Client: What is the target, and where is the site?

Consultant: It is acylphosphatase from Acinetobacter lanii. The site spans a helix, including the target's H56, L59, K60 and L63, and neighbouring strands carrying R4, M6 and the stretch from K70 to E78.

Client: The target sequence is: MPNRTMKLRIEGRVQGVGFRHWMLKQASKLSLKGYVKNIADGGVEAVISGEDHAIHEMLKKCLIGPLRAKVKNLNPVELRAHNVVFADFQILR

The starting binder is a nanobody, numbered sequentially along its chain: QVQLQESGGGLVQAGGSLRLSCAASGNTSDIFYMGWYRQAPGKERELVAGINVNGVPNYADSVKGRFTISRDNAKNTVYLQMNSLKPEDTAVYYCAVKSFGSSSSPLVYRYWGQGTQVTVSS

Predicted structure:
């Protein structure tokens, strides 16, 4: 099946709680590629690319996040531009 | 595949209260977020309040302390209690839900109600 790509804007108490490192570990386990980074308004932005079942599993995990997080909203948007290819999953700064 | 039935809008004097309700039916098992948005004439639709599958609420700054969102999971119904209403709260209020999709596409569905008018007179 072709890979699909989802962009997330994760709102809540999600910075300074280990969210990005937690997400890197989950993405590795799920064979998802893309990135995660903190954004200026206090949220987290992520892009995840892979098979549908892996994307849905990551979305379900992100509704909870790591132990110290309090996730309010994910704001998922599917990206349909196919000119961006990810080789791995990275934490961006 | 999700149908939304809204109720509770109307005309109210400033300082008054209204309670909005939105019942979701159909394929509701994959709903992960329910909420209320509003749109005043000439403005963009904005989030008012939402509540995720874990019961964590989210509010716009302009309504914090005055509005309360709650959810009855057994009825798949979300409520918005609106207290201390102001003329600037006048808008069409839309119920909205987000649901995970199937492998057929898209990965996430968004469903909207038809909207209910809330008018706050001074």
């Amino acid at each position: 099946m072709p890979n699909r790509t989802m962009k997330l804007r994760i709102e809540g108490r999600v910075q300074g709680v280990g969210f990005r490192h937690w997400m890197l570990k989950q993405a590795s386990k799920l064979s998802l590629k893309g990135y995660v980074k903190n954004i200026a308004d206090g949220g987290v932005e992520a892009v995840i690319s892979g098979e549908d079942h892996a994307i849905h599993e990551m979305l379900k995990k992100c509704l909870i996040g790591p132990l110290r997080a309090k996730v309010k909203n994910l704001n998922p948007v599917e990206l349909r531009a196919h000119n961006v290819v990810f080789a791995d999953f990275q934490i961006l700064r | 595949q999700v149908q939304l039935q809204e109720s509770g809008g109307g005309l109210v004097q400033a300082g008054g209260s209204l309670r909005l309700s939105c019942a979701a039916s159909g394929n509701t098992s994959d709903i992960f977020y329910m909420g209320w948005y509003r749109q005043a004439p000439g403005k963009e639709r904005e989030l008012v309040a939402g509540i995720n599958v874990n019961g964590v609420p989210n509010y716009a700054d302009s309504v914090k302390g005055r509005f309360t969102i709650s959810r009855d999971n057994a009825k798949n119904t979300v409520y918005l209690q609106m207290n201390s209403l102001k003329p600037e709260d006048t808008a069409v209020y839309y119920c909205a839900v987000k649901s995970f999709g199937s492998s057929s596409s898209p990965l996430v569905y968004r469903y909207w109600g038809q909207g209910t008018q809330v008018t706050v007179s001074s």

Consultant: All structures and binding effects here are computed rather than measured.

Client: Say we engineer G101N+V108T into the binder. Gain, loss, or no real change in binding?

Consultant: A large predicted loss. In the parent sequence, CDR3's G101 grazes the target's H56 and V108 rests on the target's P76. The variant has no reliable pose. Lost glycine flexibility or a more polar contact with proline could be responsible.

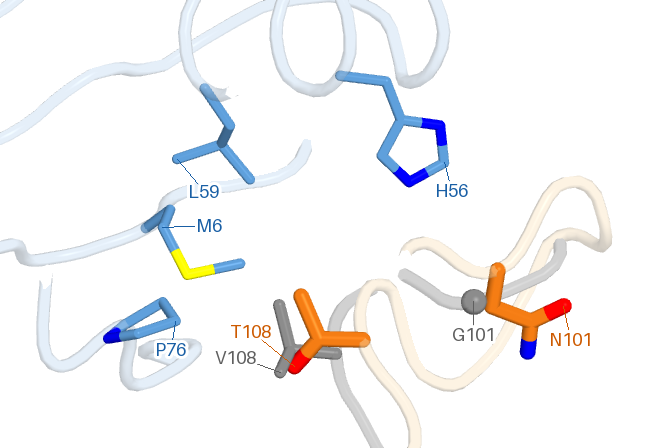
G101N+V108T near the target's H56 and P76, with old side chains gray, new ones orange and target residues blue. Here and below, any dashes link polar atoms that lie close in one sampled model; a bond that most other predictions lack is treated as absent in the text.

Client: Predict the outcome of N52T on complex formation.

Consultant: Complex formation is predicted to be strongly favoured. In CDR2, N52 hydrogen-bonds to the target's V71 backbone, whereas threonine packs against the target's K72. Elsewhere, the binder's K98, S102 and S103 gain hydrogen bonds with the target's L74, H56 and H53 respectively, while its L107 leaves the target's R4, D52 and I55. The compact, branched side chain may let the whole binder settle better. N52T joins the parent sequence.

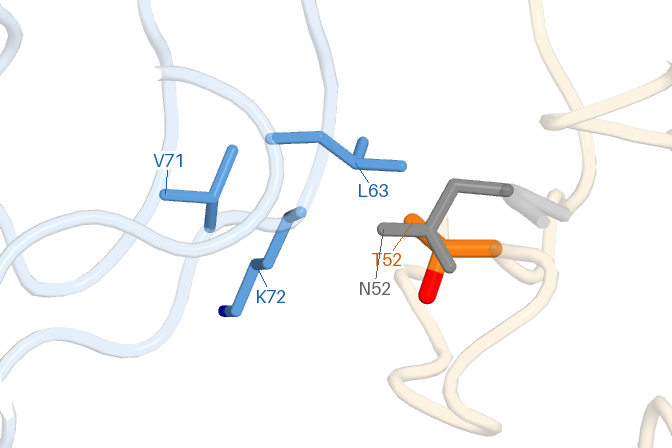
N52T beside the target's V71 and K72.

Client: How would binding shift if the binder took on V56Q?

Consultant: It would likely weaken, in the prediction. CDR2's V56 lies against the target's K72; glutamine keeps that contact and adds the target's V71. The contacts don't explain the decline, so the parent sequence keeps valine for no clear structural reason.

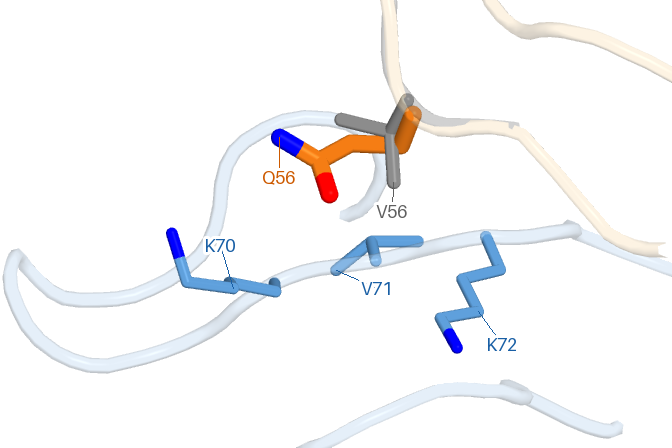
V56Q with the target's K70, V71 and K72.

Client: Does V53L+N58Q reduce the binder's affinity?

Consultant: Yes, predicted affinity falls sharply. In CDR2, V53 only brushes the target's L63, and N58 sits against the target's K72. Both substitutions lengthen a side chain, which might crowd the interface, but no dependable pose emerges and neither can be blamed alone.

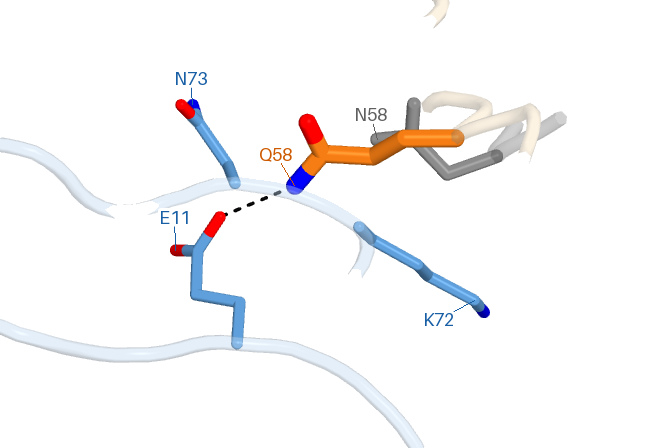
N58Q near the target's E11, K72 and N73.

Client: Say we introduce S104L. Gain, loss, or no real change?

Consultant: A predicted loss. This CDR3 serine skims the target's R4 and D52, and leucine does little more, also brushing M1. The binder's F100 and L107 gain packing, but S102 and S103 lose their backbone hydrogen bonds to the target's H56 and H53. A greasy side chain beside charged residues seems a poor return for disturbing the loop.

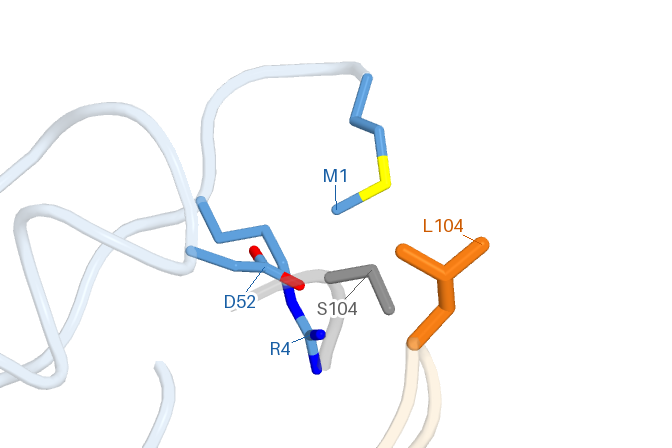
S104L near the target's M1, R4 and D52, with the old binder laid onto the new pose.

Client: What is the outlook for complex formation with S102H+P106L?

Consultant: It is predicted to be disfavoured. In CDR3, S102 bonds through its backbone to the target's H56, and P106 nestles against the target's R4, D52, I55 and H56. Histidine finds no lasting contact, and leucine merely grazes the target's R4 and E78. The binder's S103 also loses the target's H53. Proline's rigidity may help shape this loop, though either substitution could be the cause.

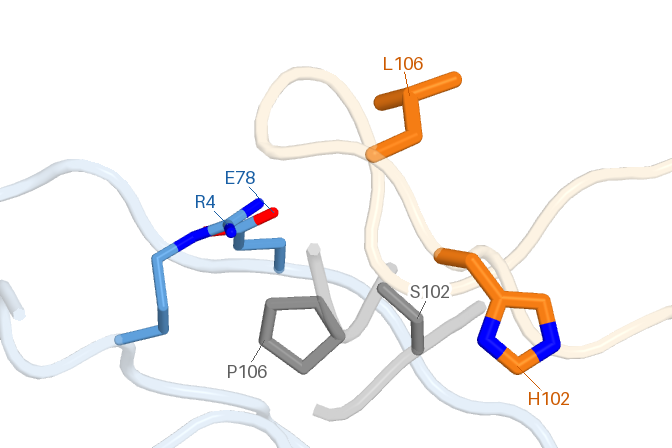
S102H+P106L with the target's R4 and E78, the old binder laid onto the new pose.

Client: How would binding respond to L107H?

Consultant: It would probably strengthen, as modelled. CDR3's L107 packs against the target's M6 and E78. Histidine gives up M6, keeps E78 and hydrogen-bonds to the target's R4. A polar ring plausibly suits these charged neighbours better than leucine. L107H is carried forward.

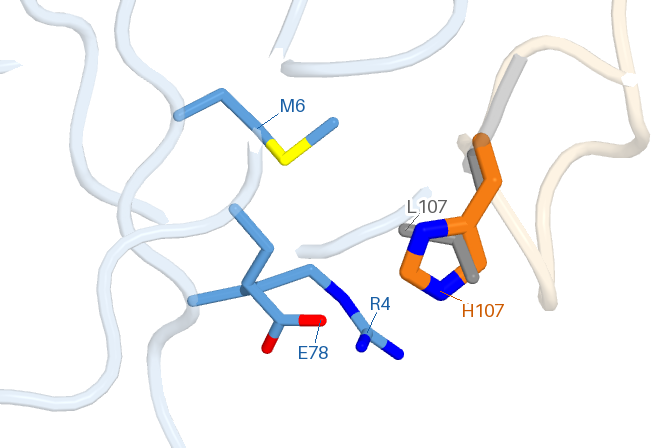
L107H among the target's R4, M6 and E78.

Client: Does F32V+S103N reduce affinity?

Consultant: Yes, computed affinity drops steeply. CDR1's F32 leans on the target's L63, while CDR3's S103 packs against the target's H53 and shares a backbone-to-backbone hydrogen bond with it. The variant cannot be placed with confidence. Shrinking the aromatic side chain could cost hydrophobic packing, but this pair doesn't isolate that effect.

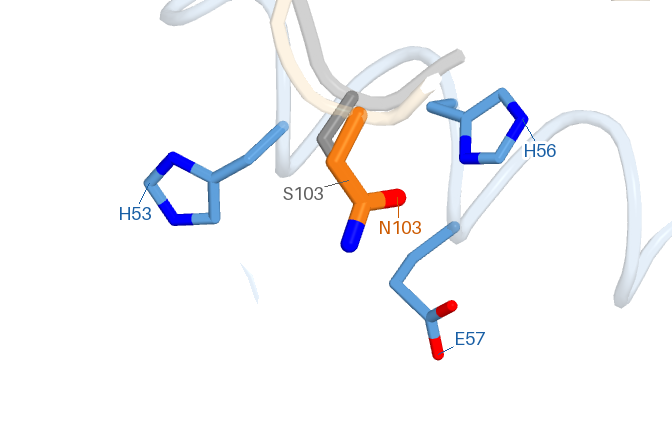
S103N beside the target's H53, H56 and E57.

Client: Say we make F32I alone. Gain, loss, or no real change?

Consultant: A large predicted loss. Isoleucine still touches the target's L63, but the binder's F100 loses the target's L63 and L74, and its Y33 loses the target's N73. New CDR3 contacts with the target's H56 apparently don't compensate. I infer that the F32 ring helps organise the neighbouring packing, which hydrophobicity alone cannot do.

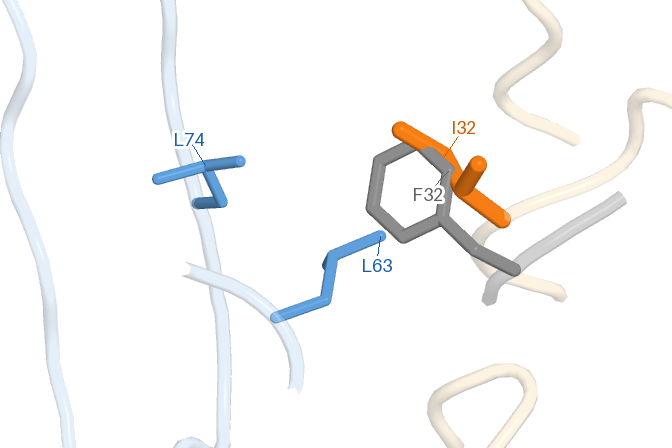
F32I with the target's L63 and L74.

Client: Predict the effect of Y33L+N58D on complex formation.

Consultant: It is predicted to be favoured. In CDR1, leucine packs on the target's N73 as tyrosine does. In CDR2, aspartate keeps asparagine's contact with the target's K72 and adds a salt bridge to it, despite the like-charged E11 nearby on the target. The binder's F32 and V56 also gain the target's L74 and K70 respectively. The charge pairing is an appealing explanation, but credit belongs to the pair, and both enter the parent sequence.

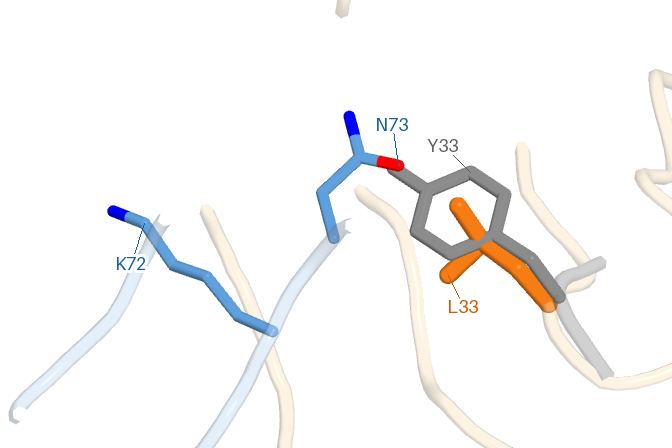
Y33L beside the target's K72 and N73.

Client: How would binding shift with K98R?

Consultant: It is expected to weaken. CDR3's K98 hydrogen-bonds to the target's N73, N75 and L74 backbone. Arginine keeps the bonds to N75 and L74 but loses N73, and the binder's F32 slips off L74. The charge is unchanged, so lysine's compact tip probably fits these partners better than a broad guanidinium group.

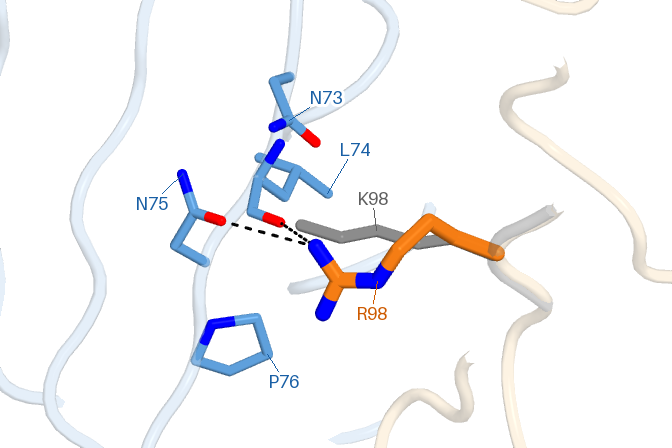
K98R along the target's N73, L74 and N75.

Client: Does S103K reduce affinity?

Consultant: No, predicted affinity seems steady. Lysine preserves this CDR3 position's packing and backbone hydrogen bond with the target's H53, and also touches the target's H56. A main-chain bond needs no particular side chain, which may explain the tolerance. The parent sequence keeps serine.

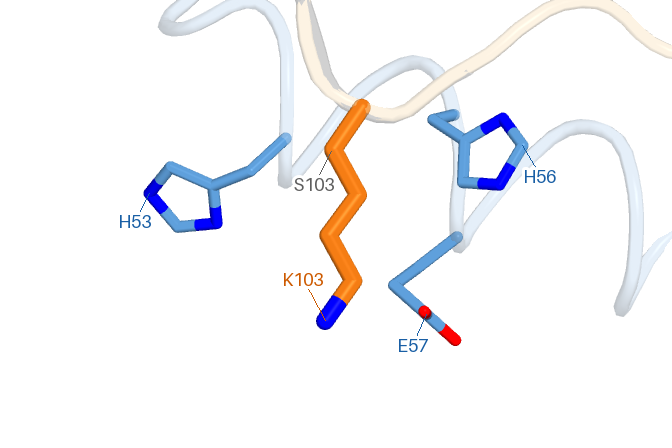
S103K near the target's H53, H56 and E57.

Client: Say we engineer in F32K+S103D. Gain, loss, or no real change?

Consultant: A large loss is predicted. In the parent sequence, F32 covers the target's L63 and L74, and S103 holds the target's H53. No trustworthy pose remains. Lysine is an unlikely match for a leucine patch, consistent with the sensitivity of binder position 32, although the aspartate may contribute.

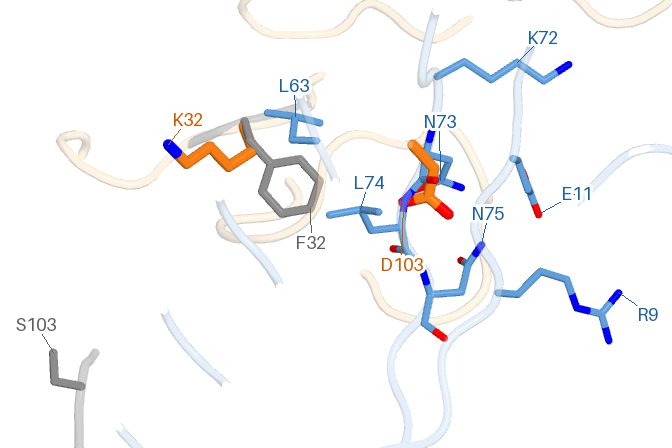
F32K+S103D laid onto the earlier design's pose, with target residues including L63, K72, N73 and L74.

Client: What would T52D+G101Q do to complex formation?

Consultant: It is predicted to be strongly disfavoured. The binder's T52 packs against the target's K72, and its G101 lightly touches the target's H56. The variant's placement is too uncertain to read contacts from. An acid near a lysine evidently guarantees nothing, though replacing the glycine could equally be the problem.

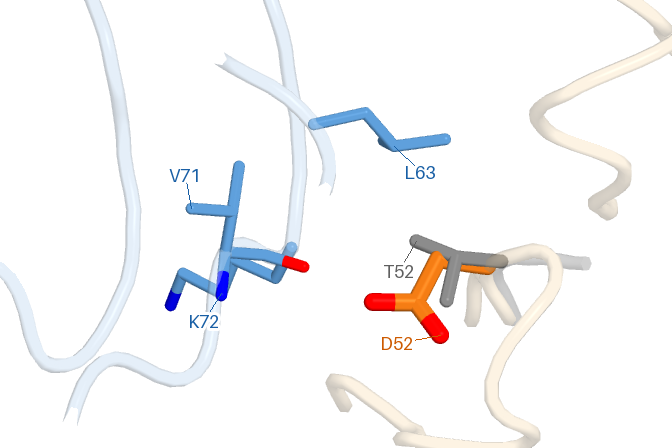
T52D laid onto the earlier design's pose, near the target's L63, V71 and K72.

Client: How would binding move with F32L+H107R?

Consultant: It would likely weaken greatly, with no convincing pose predicted. Leucine removes the binder's ring from the target's L63 and L74. Arginine replaces the histidine that bonds to the target's R4 and packs on E78, and might repel R4. Their separate effects are unknown.

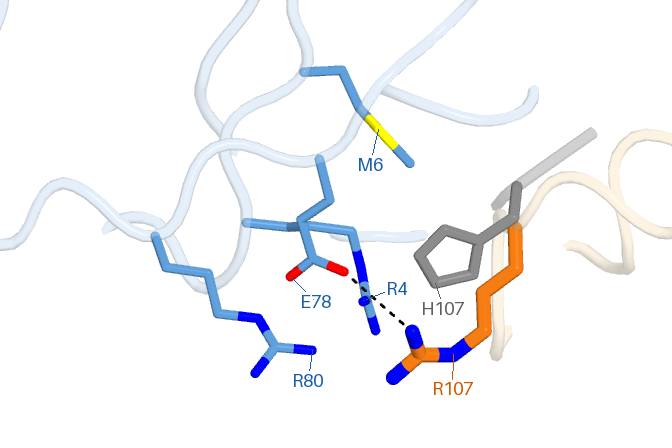
H107R with the target's R4, M6, E78 and R80.

Client: Does G101Y reduce affinity?

Consultant: Yes, modelled affinity falls a long way. Glycine just reaches the target's H56, whereas tyrosine has no stable target contact. The binder's F32 and F100 lose the target's L74, and S103 loses its backbone bond to the target's H53. New contacts with the target's H56 and L63 appear not to offset this. All the glycine replacements here fare badly, suggesting that CDR3 needs its small size or backbone freedom.

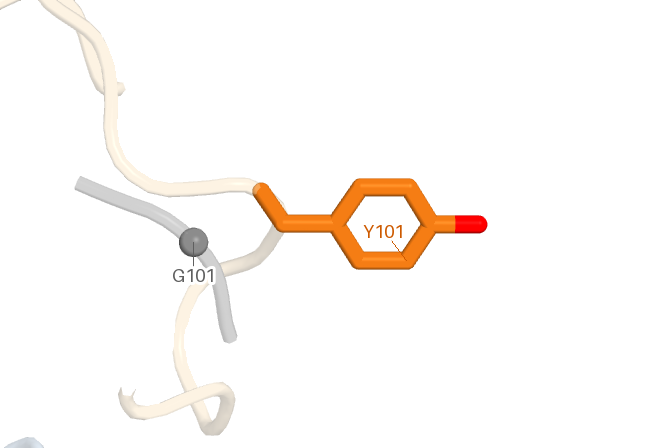
G101Y, with no target residue close enough to be drawn.

Client: Which design is best overall?

Consultant: The one carrying Y33L+N52T+N58D+L107H. It has a confidently modelled interface and is predicted to bind far better than the start.

Its sequence is: QVQLQESGGGLVQAGGSLRLSCAASGNTSDIFLMGWYRQAPGKERELVAGITVNGVPDYADSVKGRFTISRDNAKNTVYLQMNSLKPEDTAVYYCAVKSFGSSSSPHVYRYWGQGTQVTVSS

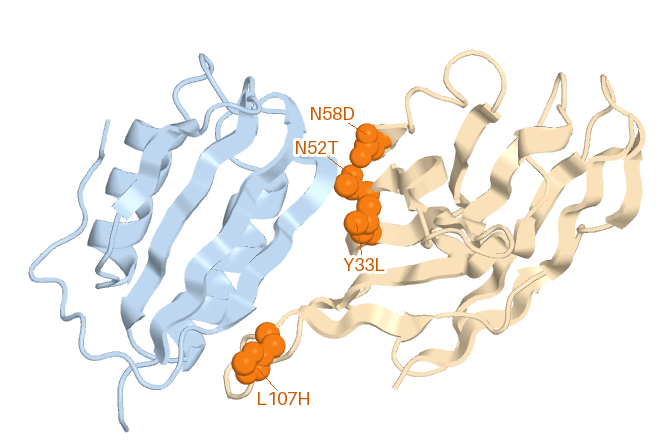
The final complex, with the target pale blue, the binder pale orange and side chains that differ from the start as orange spheres.

Client: So what does this target want from a binder?

Consultant: The predictions favour aromatic packing on the target's L63 and L74, supplied by the binder's F32 and F100, with F100 also reaching the target's L59 and K60. Around the target's K72, they favour compact binder side chains: T52, V56 and the salt-bridging D58, whose benefit is seen only together with L33. The binder's K98 suits the polar groups of the target's N73, L74 and N75.

Further along CDR3, they favour keeping G101, the backbone bonds from S102 and S103 to the target's helix, and the packing of P106 and V108, though those last residues are only ever changed alongside others. Histidine at binder position 107 suits the target's R4 and E78, and position 103 tolerates lysine.

In the binder, they argue against replacing F32 or G101, and against glutamine at 56, arginine at 98 and leucine at 104. Extra contact alone is no guide, especially when it costs the hydrophobic patch or the loop's backbone hydrogen bonds.